Target, a YlxR domain-containing protein from Bacillota: MPVKPKKIPMRMCLGCGEMKPKKELVRVVRSKEGEINLDLTGKKAGRGAYICADAECLKKARKGRKLEKSFACRIDDEIYDSMEKELSGNEQ

Starting nanobody, numbered sequentially along its chain: QLQLVESGGGLVQAGGSMRLSCAASGSIIGLFMGWHRQAPGKQRELVAAILGGVTEYDDSVKGRFTISRDNTKNTVYLQMNSLKVEDTAVYYCARNELGYDDAEYWGQGTQVTVSS

Predicted starting complex, target first:
């Protein structure tokens, strides 16, 4: 059974550089197969990095190549475009 | 405190469809929202979750269930199609925590019973 710790884990947003509670950050995951996806629940397998749950922080991380540095790989513009669309805050 | 009230549950035959609604007492803009369910004798499990345009589904419901939201009505929906007896459970609307399959606040729940 999952046990929620008393202490809230902190992670750095790669976009704005601020340390924030993990529960306020969306995880970007690189799978073993090299796929890069957003991960809301933390359940997707792979190497993770964190950004604020908005497209502006993803854009900042993109500009600074922060995800590429963290994952040690190139990330195509189409992948960034897709993730930015998903985080844009457009309500469906 | 945000209040969440589920509705739309009931009895449905296997293969049928049902839409659950979750009315929030305030704005849900920017919130990570989810539907969870608890079958008799089992632990509560995350079924579907939504943040902005990003959705996630449990593998057991992928392709059959669709989570959505209407921010102008402060409402989250769960459209359930191709229902199976195994989907029988109490369904809870929740405000989820990012990075977890657990929730900070829960509604009272709505019973969904799927008969064969």
């Amino acid at each position: 059974m999952p046990v929620k710790p008393k202490k809230i884990p902190m992670r750095m947003c790669l976009g704005c550089g601020e340390m924030k509670p993990k529960k306020e950050l969306v995880r970007v995951v690189r799978s073993k197969e090299g796929e890069i996806n957003l991960d809301l629940t933390g359940k997707k397998a792979g190497r993770g990095a964190y950004i604020c749950a908005d497209a502006e922080c993803l854009k900042k991380a993109r500009k600074g190549r922060k995800l590429e540095k963290s994952f040690a790989c190139r990330i195509d513009d189409e992948i960034y475009d897709s993730m930015e669309k998903e985080l844009s805050g457009n309500e469906q | 405190q945000l209040q969440l009230v589920e509705s739309g549950g009931g009895l449905v035959q296997a293969g049928g469809s049902m839409r659950l609604s979750c009315a929030a007492s305030g704005s849900i803009i920017g919130l990570f929202m989810g539907w969870h369910r608890q079958a008799p004798g089992k632990q509560r499990e995350l079924v579907a979750a939504i943040l902005g345009g990003v959705t996630e589904y449990d593998d057991s419901v992928k392709g059959r269930f669709t989570i959505s939201r209407d921010n102008t009505k402060n409402t989250v929906y769960l459209q359930m199609n191709s229902l199976k007896v195994e989907d029988t459970a109490v369904y809870y609307c929740a405000r989820n925590e990012l990075g977890y399959d657990d929730a900070e606040y829960w509604g009272q729940g709505t019973q969904v019973t799927v008969s064969s």

All structures here are computed, so read every effect on binding as a prediction rather than a measurement.

## Variant 1: Y100S

Problem: In the binder's CDR3, Y100 makes a backbone-to-backbone hydrogen bond with target T41. How does Y100S change predicted binding?

Solution: It boosts predicted binding, and this variant becomes the template, the design that receives further mutations. S100 keeps the bond, which needs no aromatic ring, while binder D101 stops packing against target K43. These contacts do not explain the gain.

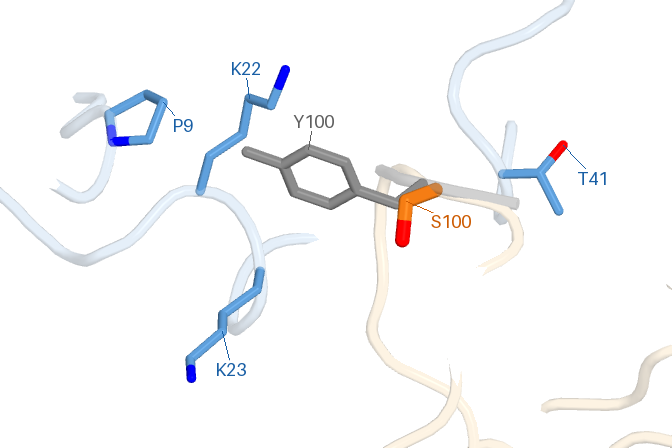
Y100S, with the old side chain in gray, the new one in orange, and target P9, K22, K23 and T41 in blue. In every panel, a dashed line is a polar contact in that particular model; the text follows the consensus of the predictions, so the two can differ.

## Variant 2: L98V

Problem: CDR3 residue L98 nestles among target K23, E24, L25 and L40, and its backbone bonds to that of K23. Is the L98V variant predicted to bind more strongly?

Solution: No, it is predicted to bind far more weakly, and the template keeps L98. No reliable binding pose emerges. Valine may be too short to fill the space that leucine occupies.

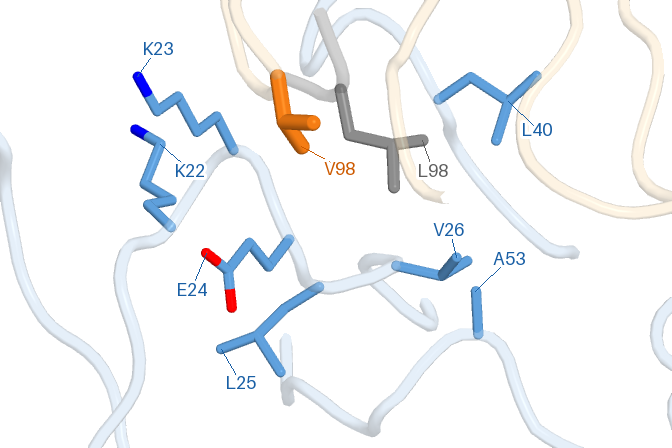
L98V beside target K23, E24, L25 and L40.

## Variant 3: G52L

Problem: G52, in CDR2, only grazes target E86 and G89. Is G52L good or bad news for binding?

Solution: Neither: predicted binding is about the same, so the template stays. L52 rests against target L87, but this hydrophobic contact alone seems to bring little.

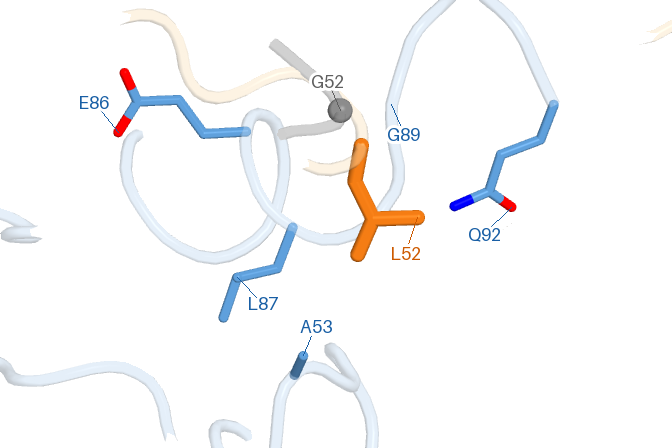
G52L near target A53, E86, L87 and G89.

## Variant 4: L51I

Problem: CDR2 residue L51 packs against target L40. Would L51I help or harm the binder?

Solution: It does great harm to predicted binding and is set aside. The complex cannot be modelled with confidence. Isoleucine is as hydrophobic as leucine, so the likely difficulty is its shape, which branches closer to the backbone.

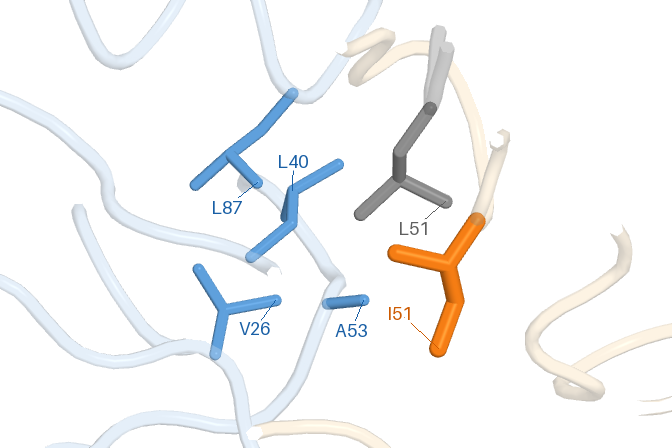
L51I with target V26, L40, A53 and L87.

## Variant 5: L98Y

Problem: Binder L98 lies against target L40 and the stretch from K23 to L25. Is L98Y likely to strengthen binding?

Solution: No, it is expected to weaken binding greatly, and the template is unchanged. The binder finds no dependable pose, perhaps because a long, rigid ring with a polar tip fits poorly where leucine sits.

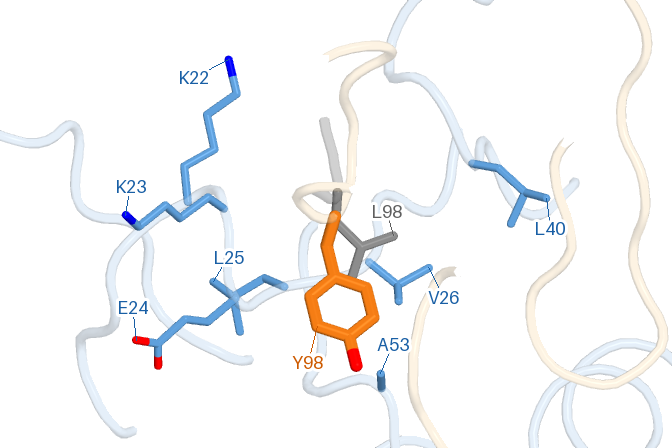
L98Y among target K23, E24, L25 and L40.

## Variant 6: V54K and L98Y

Problem: CDR2 residue V54 touches target L38, L40 and E86, while binder L98 touches target K23, E24, L25 and L40. Is binding impaired by V54K with L98Y?

Solution: Yes, predicted binding is severely impaired, and neither mutation is kept. K54 retains valine's partners and adds a salt bridge to target E86, and binder D101 regains its packing against target K43. Y98 still holds target K23 and E24 but trades L25 and L40 for A53. Losing those leucines may be costly, and since L98Y is damaging alone, the effect of V54K remains unclear.

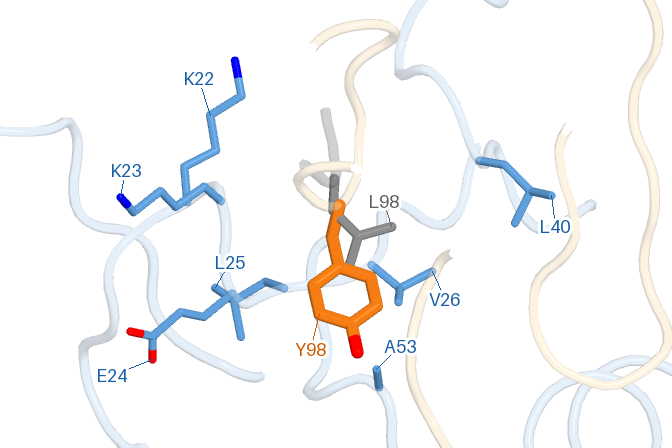
The L98Y mutation with target K23, E24, L25, L40 and A53.

## Variant 7: A49Y and G53Y

Problem: In CDR2, A49 scarcely reaches target L40, and G53 shares a backbone hydrogen bond with target E86. What do A49Y and G53Y together do to binding?

Solution: They sharply erode predicted binding, so both are dropped. Y49 packs against target L40 and T41, and Y53 keeps its backbone bond while leaning on target E86 and G89. Binder E56, however, loses its hydrogen bonds to target L40 and T41 and forms a salt bridge with K44. The added bulk may push E56 out of place, though neither tyrosine can be singled out.

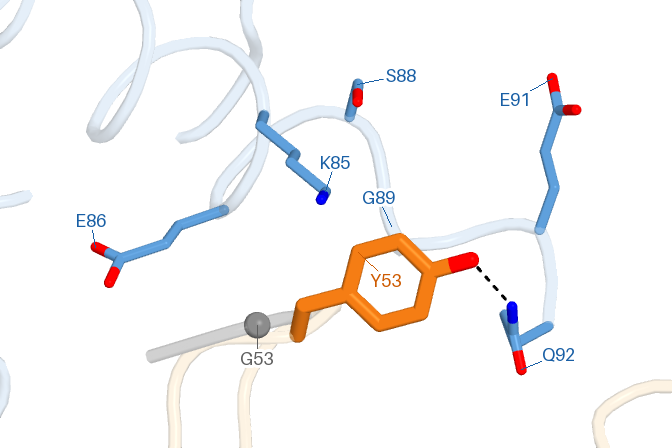
G53Y near target K85, E86, S88 and G89.

## Variant 8: A49F and L98Y

Problem: Binder A49 just brushes target L40, which binder L98 contacts along with target K23 to L25. Is a variant with A49F and L98Y predicted to bind more strongly?

Solution: No, its computed binding is much weaker, and the template stands. There is no trustworthy pose to inspect. L98Y could account for the loss by itself, so little can be concluded about A49F.

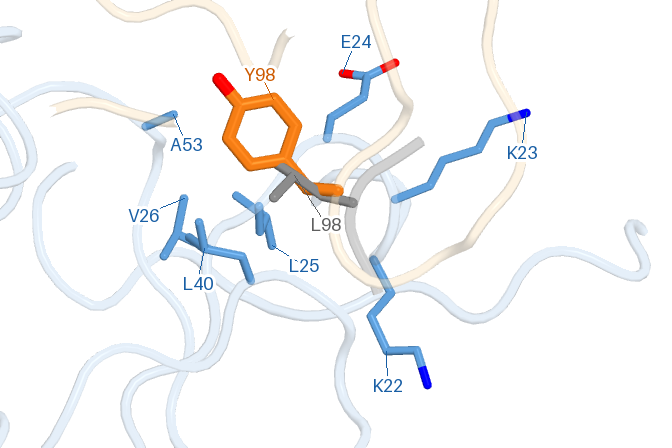
L98Y alongside target K23, L25, V26 and L40.

## Variant 9: L51D

Problem: Binder L51 makes a hydrophobic contact with target L40. Is L51D good or bad news for binding?

Solution: It is neutral news, with predicted binding about level, and the template keeps L51. The binder adopts a different pose, in which D51 has no consistent target contact. The result therefore does not show that aspartate suits the original site.

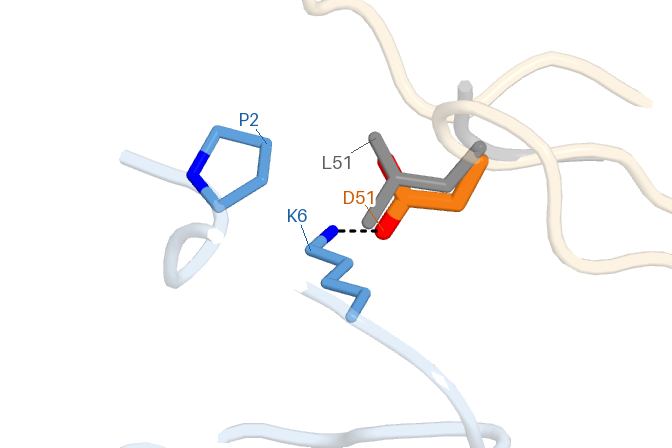
L51D, with the old binder laid onto the new pose and target P2 and K6 drawn.

## Variant 10: L51V and E56V

Problem: CDR2 residues L51 and E56 both rest on target L40. E56 also hydrogen-bonds to the backbones of target L40 and T41 and to the T41 side chain, close to the like-charged D39. Would L51V with E56V help or harm?

Solution: The pair badly harms predicted binding and is not carried forward. No convincing pose is found. Valine side chains cannot make hydrogen bonds and may reach target L40 less well, so either mutation could contribute.

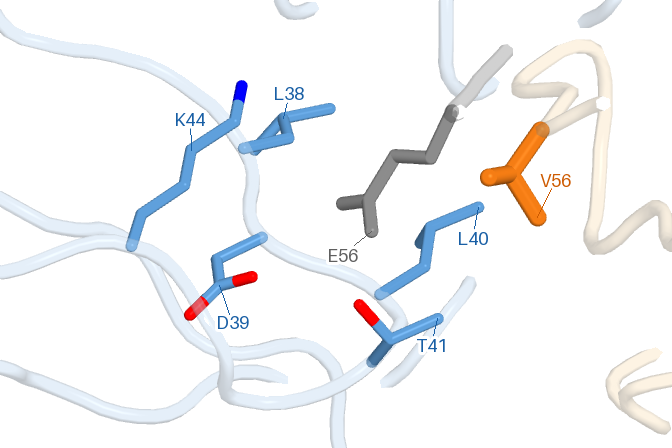
E56V beside target D39, L40, T41 and K44.

## Variant 11: L51F

Problem: The side chain of binder L51 meets target L40. Is L51F likely to strengthen binding?

Solution: No, it is predicted to weaken binding, and L51 stays. F51 touches target L40 and A53, while binder E56 and D101 gain packing against target K44 and K43, respectively. Yet binder L98 loses its backbone bond to target K23 and its contact with E24, and binder E97 slips off K23. The larger ring seems to fit at the expense of CDR3.

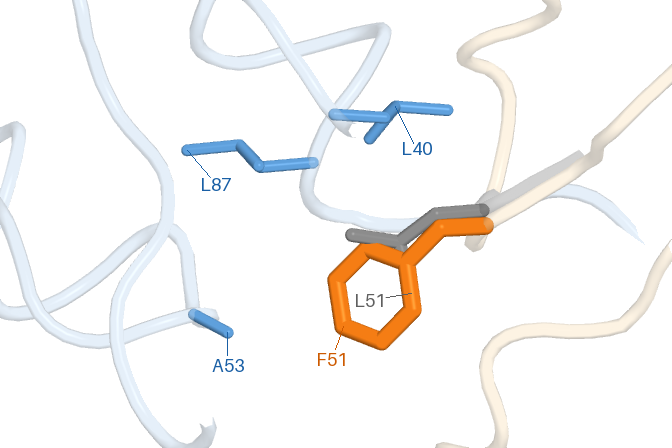
L51F with target L40, A53 and L87.

## Variant 12: E56Y

Problem: Binder E56 hydrogen-bonds to target L40 and T41, next to the acidic D39. Is binding impaired by E56Y?

Solution: Yes, modelled binding is heavily impaired, and the template retains E56. The binder cannot be placed reliably. Tyrosine removes the like-charge pairing but probably cannot reproduce the hydrogen bonds of a compact carboxylate.

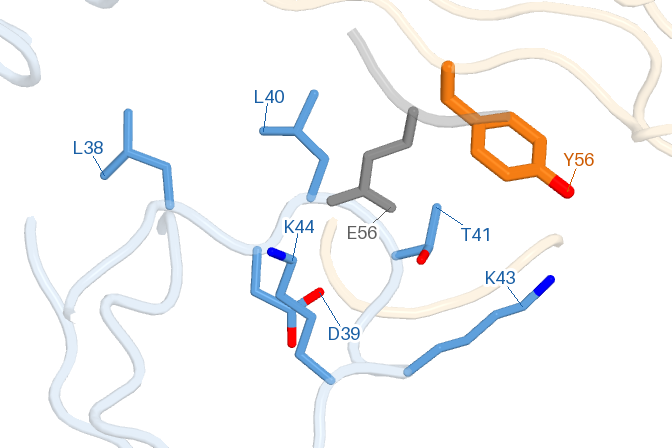
E56Y near target D39, L40, T41 and K44.

## Variant 13: A49F and V54N

Problem: Binder A49 lies at the edge of target L40, and binder V54 sits against target L38, L40 and E86. How do A49F and V54N change binding?

Solution: They greatly erode predicted binding, and neither is adopted. The pose is too uncertain to give contacts. Phenylalanine may crowd the interface, and polar asparagine may suit the two target leucines poorly, but these effects cannot be separated.

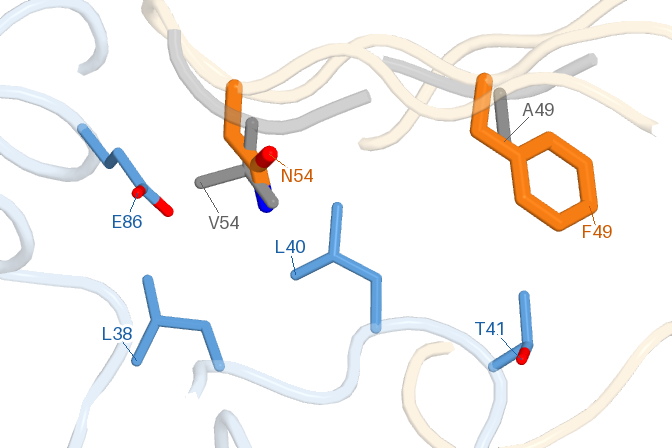
V54N and A49F with target L38, L40, T41 and E86.

## Variant 14: G52Y

Problem: Binder G52 has no side chain and makes only glancing contact with target E86 and G89. Is the G52Y variant predicted to bind more strongly?

Solution: Yes, its predicted binding is stronger, and it becomes the template. Y52 packs against target L87 and hydrogen-bonds to the backbone of target A53. Leucine here also reaches L87 without benefit, which suggests that the hydrogen bond makes the difference.

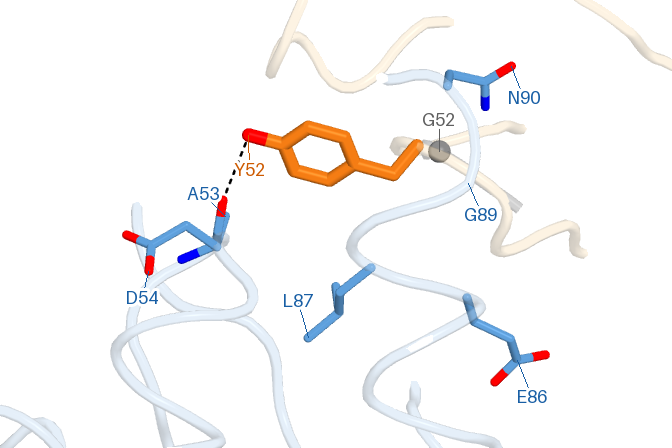
G52Y among target A53, E86, L87 and G89.

## Variant 15: Y52R and E104D

Problem: Binder Y52 engages target A53 and L87, while E104 in CDR3 hardly touches target K23. Are Y52R and E104D together good or bad news?

Solution: Good news: predicted binding rises, and both enter the template. R52 preserves the bond to target A53 and the packing against L87, and adds a backbone hydrogen bond to N90. D104 has no lasting target contact. The added bond is a plausible cause, but neither mutation is tested alone.

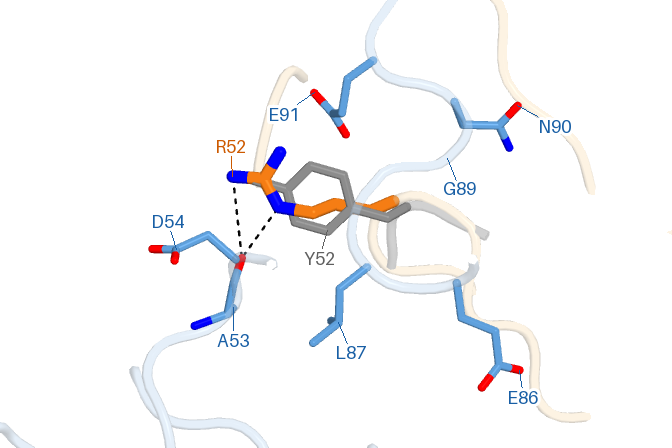
Y52R with target A53, D54, L87 and N90.

## Variant 16: L51N

Problem: In this template, binder L51 still leans on target L40. Would L51N help or harm the binder?

Solution: It harms predicted binding severely, so L51 remains. No clear pose emerges. Asparagine is near leucine in size but polar, and probably a poor partner for L40. The similarly shaped aspartate holds level only with a change of pose.

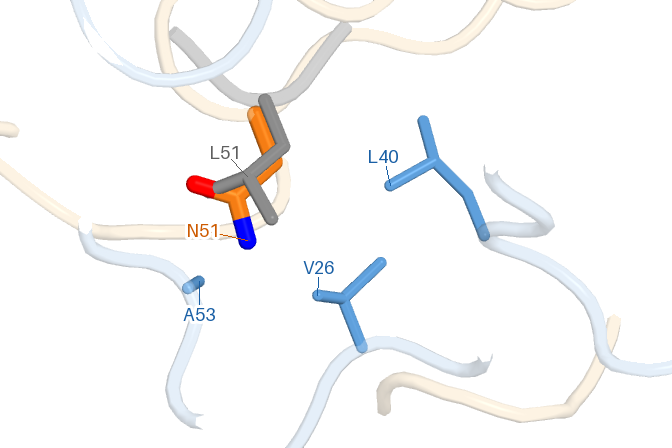
L51N beside target V26, L40 and A53.

## Variant 17: R52L and E97L

Problem: Binder R52 bonds to target A53 and N90 and touches L87, while CDR3 residue E97 rests against target K23. Are R52L and E97L likely to strengthen binding?

Solution: No, they are expected to weaken it, and the template is unchanged. L52 packs against target A53, L87 and G89 but makes neither hydrogen bond, and L97 only skims target K23. Either loss could explain the decline.

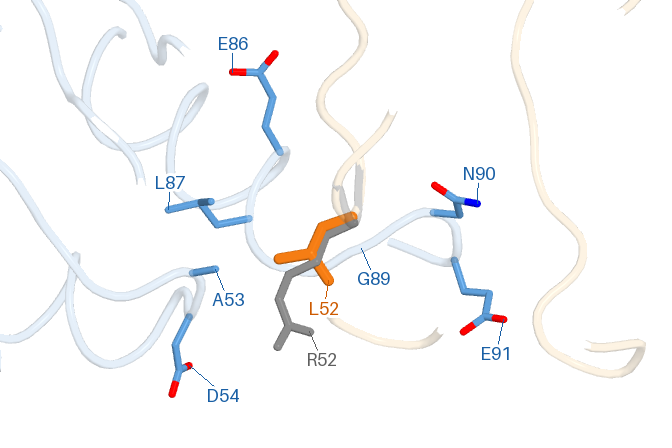
R52L near target A53, L87, G89 and N90.

## Variant 18: E56I

Problem: Binder E56 packs against target L40 and hydrogen-bonds to its backbone and to T41. Is binding impaired by E56I?

Solution: Yes, predicted binding is impaired, and E56 is retained. I56 keeps the packing without the hydrogen bonds. Binder V54 also loses contact with target L38, and framework residue N71 loses its bond to the backbone of target N90. Glutamate's hydrogen bonds appear to outweigh any repulsion from target D39.

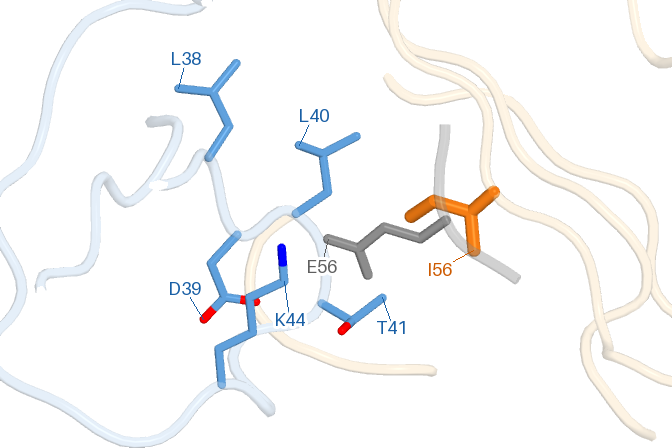
E56I with target L38, D39, L40 and T41.

## The final design

The best design is variant 15, which carries G52R, Y100S and E104D relative to the start. It is predicted to bind far better than the starting nanobody, and its interface is modelled with confidence.

Final sequence: QLQLVESGGGLVQAGGSMRLSCAASGSIIGLFMGWHRQAPGKQRELVAAILRGVTEYDDSVKGRFTISRDNTKNTVYLQMNSLKVEDTAVYYCARNELGSDDADYWGQGTQVTVSS

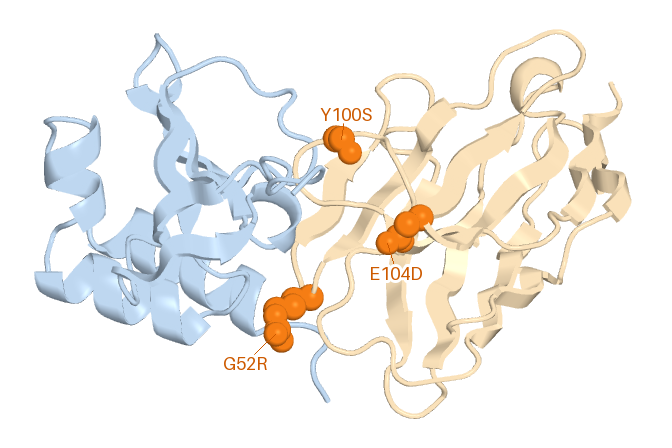
The whole final complex, with the target in pale blue, the binder in pale orange and the side chains that differ from the start as orange spheres.

## What this target wants

The predictions favor a closely fitted hydrophobic cluster around target L40, formed by binder F32, L51, V54 and L98. Shape appears to matter as much as hydrophobicity, since leucine is preferred over even its close relatives at positions 51 and 98.

Around this cluster, they favor hydrogen bonds, many to the target's backbone. Binder position 56 does best as glutamate, bonding to target L40 and T41. Position 52 suits arginine or tyrosine, which can both pack against target L87 and bond to A53. Binder G53, L98, G99 and S100 pair backbone to backbone with the target, with serine preferred to tyrosine at 100, and binder D101 forms a salt bridge with target K43.

The predictions argue against aromatic rings or side chains that branch near the backbone at binder positions 51 and 98, polar residues at 51 if the pose is to be kept, and giving up the carboxylate at 56. Bulky rings at 49 and 53 and polar residues at 54 also look unfavorable, although they appear only in paired mutations.